A serine sits in the middle of this site on molybdenum cofactor biosynthesis protein B, just where a loop runs into a strand. The binder facing it is a nanobody. All structures and binding effects described here come from computer modelling, and none is an experimental finding.

Target sequence: MAEFQGLNLAVLTVSDSRTHANDSSGQYLVDQALAAGHGVSARHLIPDDVYLMRALVSRWIADPEINVVLITGGTGFHERDSTPEALVPLFDKQVDGFGEEFRRLSAAEIGSSTIQSRARAGLANHTLIFSLPGSTGACRTGWEGILLHQLDNRHRPCNFSQLARRKPDRDLTPIDIQLPLDPPLTDRGHGHADGE

Starting nanobody: QVQLVESGGGLVQAGGSLRLSCAASERTLSDYSVGWFRQAPGKEREFVAAIVNFDGSTDYADSVKGRFTISRDNNKNTISLQMNSLKPEDTAVYYCAASRVYRGEATAEGYTHWGQGTQVTVSS

Residues are numbered sequentially along each chain, not by an antibody scheme. The nanobody approaches that serine, Ser41, and its surroundings with Asn53 and Phe54 from its CDR2 loop and Arg100 through Arg103 from CDR3. Each variant is made from, and compared with, the best design so far, called the template.

## Val101 to serine

How does predicted binding shift, if at all, with V101S?

It shifts sharply downward. In the template, Val101 of CDR3 rests against the target's Asn8 and Gly39, whereas the serine variant cannot be placed reliably on the target. A small polar side chain probably fails to replace the close fit of valine's methyl groups. Valine stays.

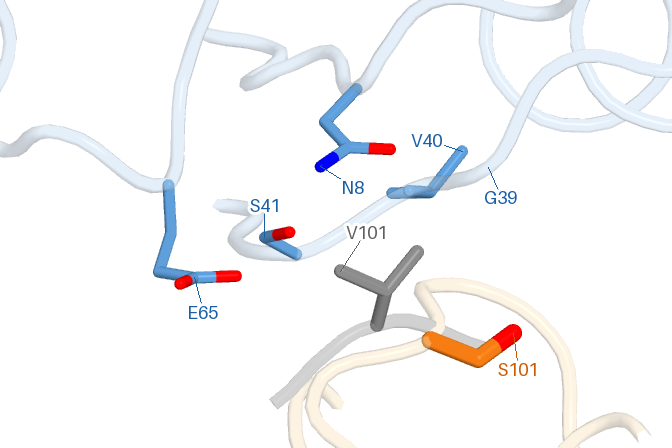
V101S is overlaid on the template's pose near Asn8, Gly39 and Ser41, with the old side chain gray, the new one orange and target residues blue. Only one of the repeated predictions is pictured each time, with dashes for its possible hydrogen bonds; a bond that most other predictions lack is treated as absent in the text.

## Arg100 to asparagine

Is R100N a predicted upgrade?

No, a large downgrade. Arg100 in CDR3 forms a salt bridge with the target's Asp63, lies against Glu65 and hydrogen-bonds to Ser41 through its own backbone. With asparagine, no dependable complex emerges, plausibly because it lacks the reach and positive charge that suit this acidic patch. The edit is dropped.

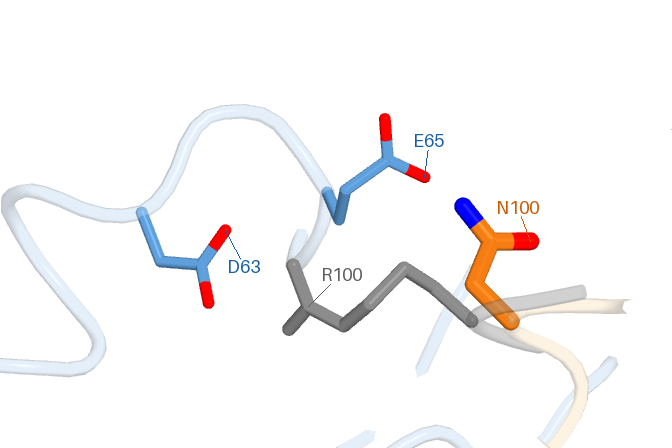
R100N is superimposed on the template's pose beside the target's Asp63 and Glu65.

## Arg103 to asparagine

Is R103N expected to enhance or reduce affinity?

It is expected to reduce it greatly. Arg103 in CDR3 hydrogen-bonds to the target's Asn8 and lies over Gly39, and the variant's placement is uncertain. Asparagine can also donate hydrogen bonds, but it may be too short to make this one. The template keeps arginine.

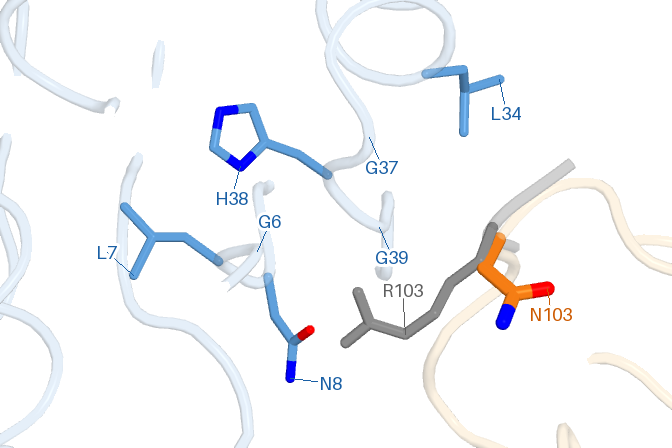
R103N appears with target residues including Asn8, Gly37, His38 and Gly39.

## Tyr102 to valine

Does Y102V weaken or strengthen modelled binding?

It weakens it. Tyr102 in CDR3 leans on Leu34 in a target helix, and its backbone hydrogen-bonds to the backbone of the target's Val40. Valine keeps that bond but loses the leucine contact, suggesting that the ring supplies useful hydrophobic packing. Tyrosine is retained.

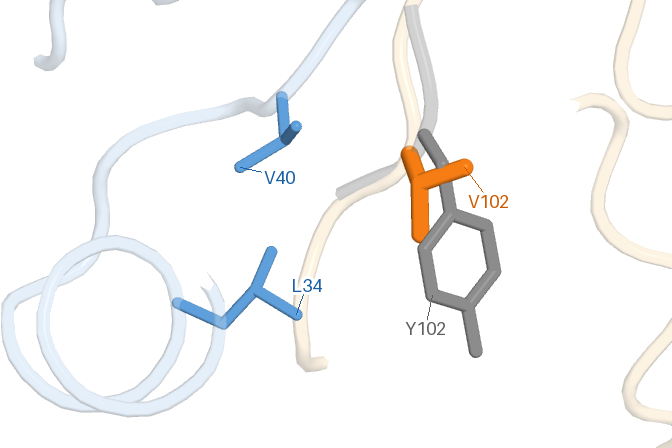
Y102V is shown beside the target's Leu34 and Val40.

## Arg103 to tyrosine

Which way, if either, does R103Y move predicted binding?

Far downward. Where arginine engages the target's Asn8 and Gly39, tyrosine leaves the nanobody without a convincing docked position. Its rigid ring presumably cannot copy a flexible chain tipped with hydrogen-bond donors, so size alone seems insufficient. The template is unchanged.

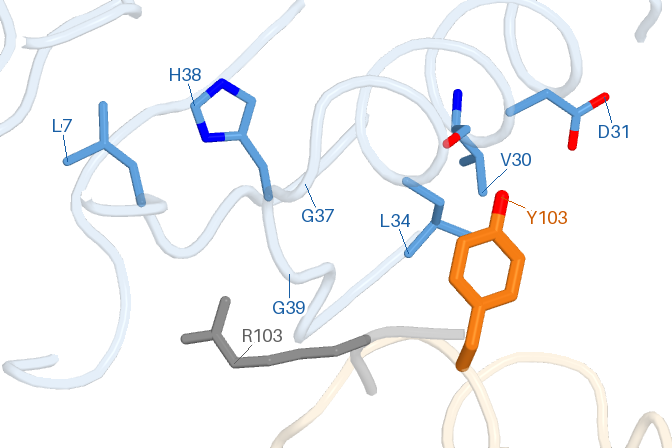
R103Y is laid onto the template's pose near the target's Leu7, Leu34, Gly37 and Gly39.

## Val101 to isoleucine

Is V101I an upgrade in the model?

No, more of a sidegrade. Isoleucine preserves valine's packing against the target's Asn8 and Gly39 and also reaches Ser41, with no clear benefit. Set beside the serine variant, this suggests that the position prefers a branched, nonpolar side chain and has room for an extra carbon. Valine remains in the template.

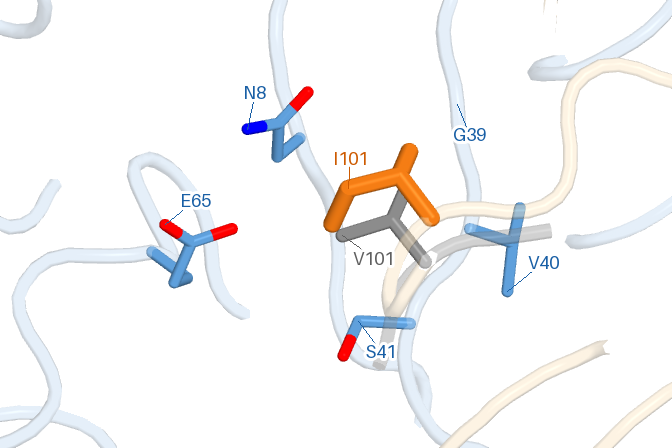
V101I is drawn with the target's Asn8, Gly39, Val40, Ser41 and Glu65.

## Phe54 to leucine

Should F54L be expected to raise or lower affinity?

It is expected to lower it. Phe54 in CDR2 covers the target's Val30, Val40, Ala42 and Arg43, a largely nonpolar patch. Leucine holds on to all but Val30, while elsewhere the binder's Arg103 loses its hydrogen bond to Asn8 and its contact with Gly39. The smaller side chain may seat the whole nanobody less well. Phenylalanine stays.

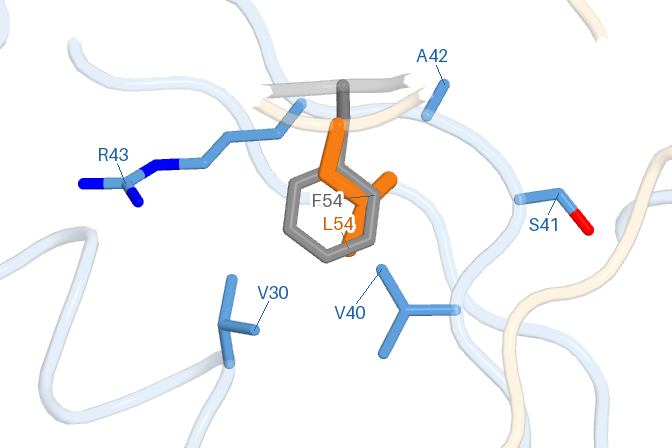
F54L is shown near the target's Val30, Val40, Ala42 and Arg43, with the old binder laid onto the new pose.

## Gly104 to serine

Does G104S strengthen or weaken predicted binding?

It strengthens it. Glycine and serine at this CDR3 position both merely graze the target's Leu34, so their contacts do not explain the gain. Serine allows less backbone freedom and might steady the loop. This variant becomes the template.

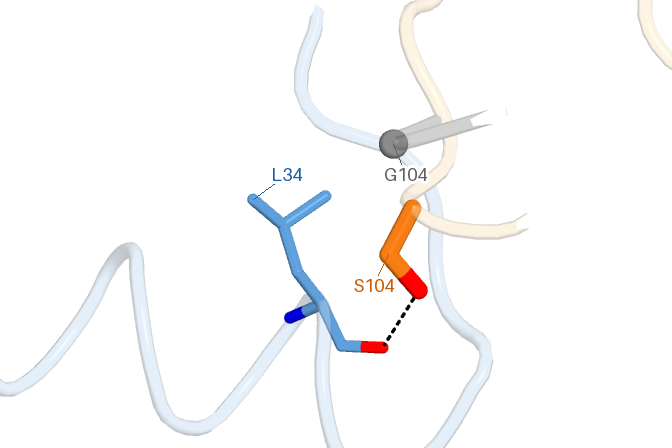
G104S appears next to the target's Leu34.

## Ser104 to aspartate

How does computed binding shift, if at all, with S104D?

It shifts downward. Aspartate presses against the target's Leu34, which serine only brushes, and the nanobody moves on the target. A carboxylate held close to a hydrophobic side chain is probably costly, so more contact need not help. Ser104 is kept.

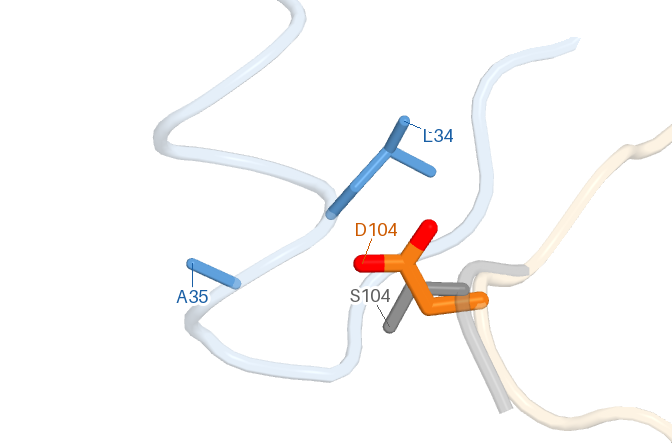
S104D is shown with the target's Leu34 and Ala35.

## Asn53 to aspartate

Is N53D predicted to be an upgrade?

No, a severe downgrade. Asn53 in CDR2 hydrogen-bonds to the backbone of the target's Ser41, and the variant has no trustworthy binding arrangement. Aspartate has nearly the same shape, which points to the lost amide donor or the new negative charge as the cause. Asparagine stays.

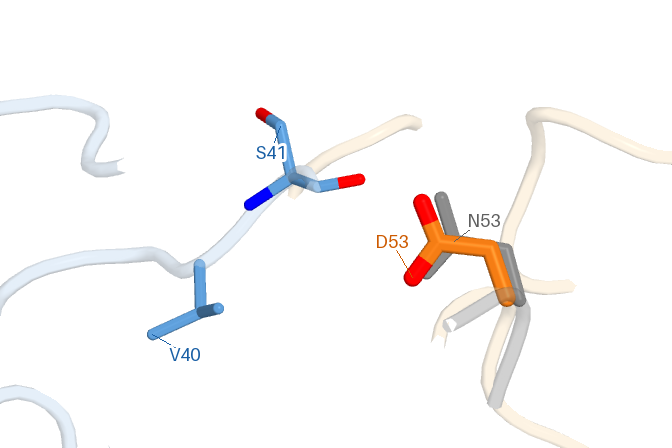
N53D is overlaid on the template's pose beside the target's Val40 and Ser41.

## Arg103 to tyrosine alongside Ser104

With Ser104 in the binder, is R103Y expected to enhance or reduce affinity?

It is again expected to reduce it greatly. In this template, Arg103 hydrogen-bonds to the backbone of the target's Gly37 as well as to Asn8, and still covers Gly39. The tyrosine variant cannot be positioned with confidence, so the neighbouring serine does not rescue the edit, and it is discarded.

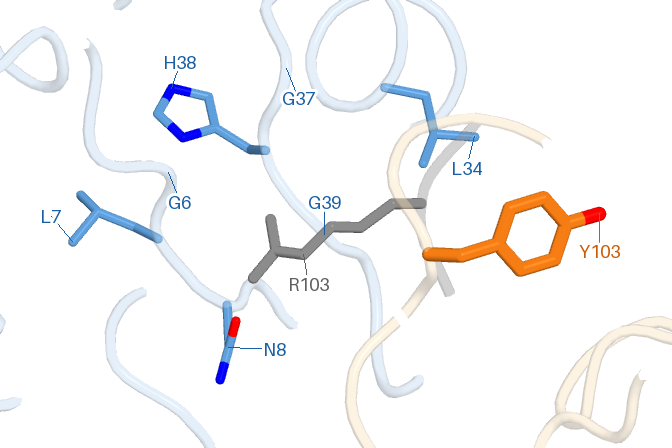
R103Y is superimposed on the template's pose near the target's Asn8, Gly37, His38 and Gly39.

## Arg100 to leucine

Does R100L weaken or strengthen binding in the model?

It weakens it drastically, and no reliable complex results. Leucine can mimic part of arginine's hydrocarbon stem but cannot pair with the target's Asp63 or complement Glu65. Since polar and nonpolar replacements both fare badly, a long, positive side chain is the likely requirement. Arg100 remains.

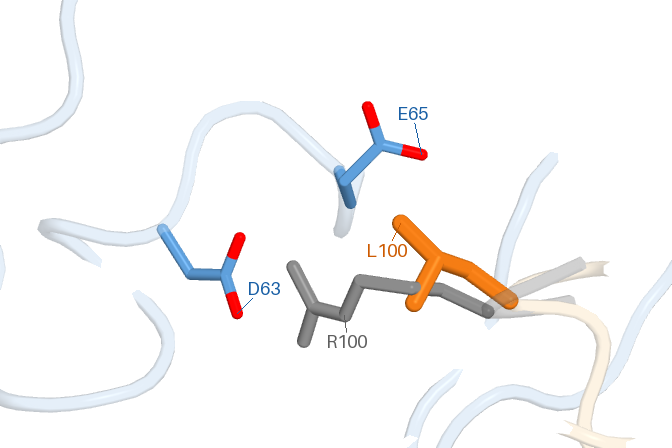
R100L is laid onto the template's pose next to the target's Asp63 and Glu65.

## Phe54 to aspartate

What does F54D do to predicted binding?

It sends it steeply downward. The ring that spans the target's Val30, Val40, Ala42 and Arg43 is gone, and the nanobody's position becomes uncertain. Even with Arg43 nearby, a short acid seems to suit this greasy surface much less than leucine does. The edit is not carried forward.

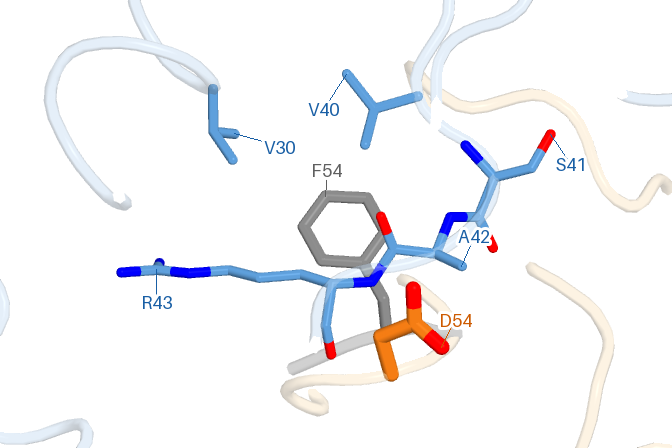
F54D is overlaid on the template's pose among the target's Val30, Val40, Ala42 and Arg43.

## Ser104 to threonine

Is S104T a computed upgrade?

No, a major downgrade. Serine hardly meets the target's Leu34, yet adding a methyl group leaves no credible docking. The contacts offer no explanation, though branching next to the backbone could distort CDR3. The template keeps serine.

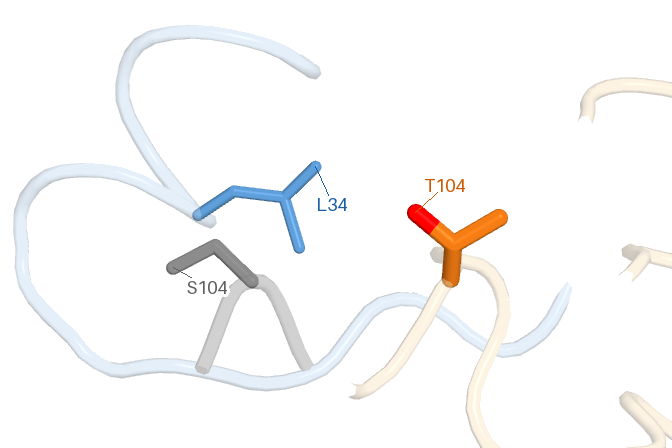
S104T is superimposed on the template's pose beside the target's Leu34.

## Ser104 to lysine

Is S104K expected to be affinity-enhancing or affinity-reducing?

It is expected to be enhancing. Lysine turns serine's glancing touch on the target's Leu34 into real packing. Unlike aspartate, it can plausibly lay a run of methylene groups along the leucine while keeping its charge in water. This variant becomes the template.

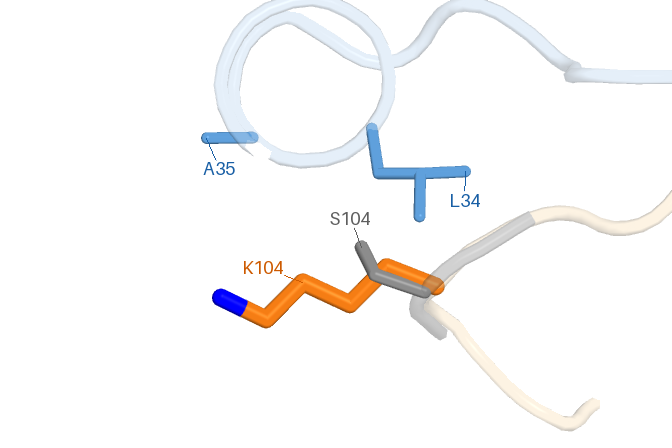
S104K is drawn with the target's Leu34 and Ala35.

## Lys104 to phenylalanine

Does K104F strengthen or weaken predicted binding?

It weakens it severely. Lysine lies against the target's Leu34, but the phenylalanine variant finds no well-defined place on the target. Hydrophobicity alone is apparently not enough, and a broad, rigid ring may not fit where a slender chain does. Lysine stays.

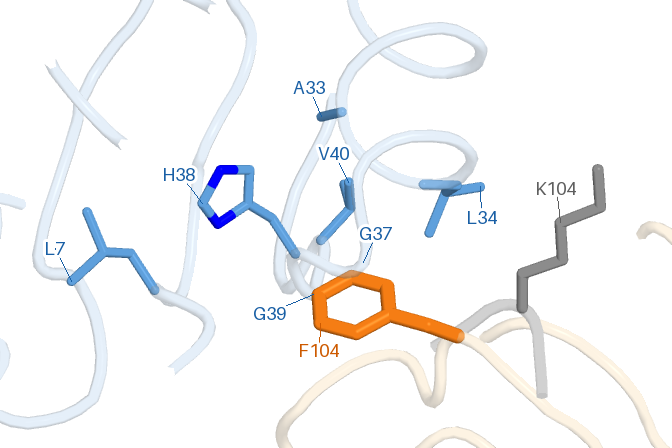
K104F is laid onto the template's pose near target residues including Ala33, Leu34, Gly37 and Val40.

## What the target asks of a binder

The best design overall differs from the start only by G104K, reached by way of serine. It is predicted to bind better than the starting nanobody, and its modelled interface is moderately confident.

Final sequence: QVQLVESGGGLVQAGGSLRLSCAASERTLSDYSVGWFRQAPGKEREFVAAIVNFDGSTDYADSVKGRFTISRDNNKNTISLQMNSLKPEDTAVYYCAASRVYRKEATAEGYTHWGQGTQVTVSS

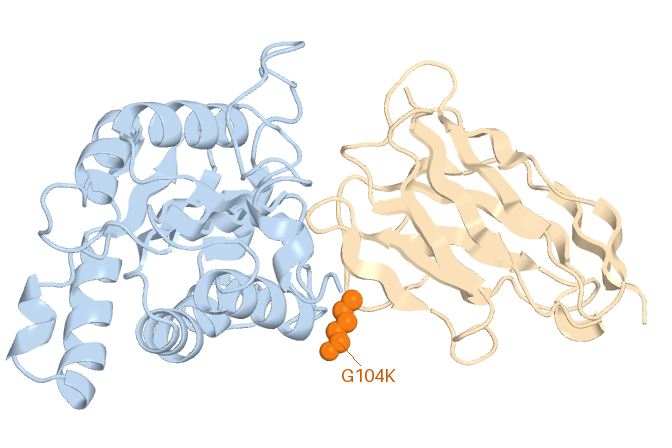
The whole final complex shows the target in pale blue, the binder in pale orange and the G104K side chain as orange spheres.

In CDR2, the predictions favor a neutral amide at position 53 for the backbone of the target's Ser41, and an aromatic ring at 54 over Val30, Val40, Ala42 and Arg43. In CDR3, they favor arginine at 100 for the target's Asp63 and Glu65, and valine or isoleucine at 101 against Asn8 and Gly39. Tyrosine at 102 covers the target's Leu34 while its backbone pairs with Val40. Arginine at 103 hydrogen-bonds to the target's Asn8 and Gly37 and rests on His38 and Gly39. At 104, beside the target's Leu34, flexible, unbranched lysine does best, followed by serine.

The predictions argue against replacing either arginine, shrinking either aromatic residue or putting a small polar group at 101. They also disfavor aspartate at binder positions 53, 54 and 104, and threonine or a bulky ring at 104.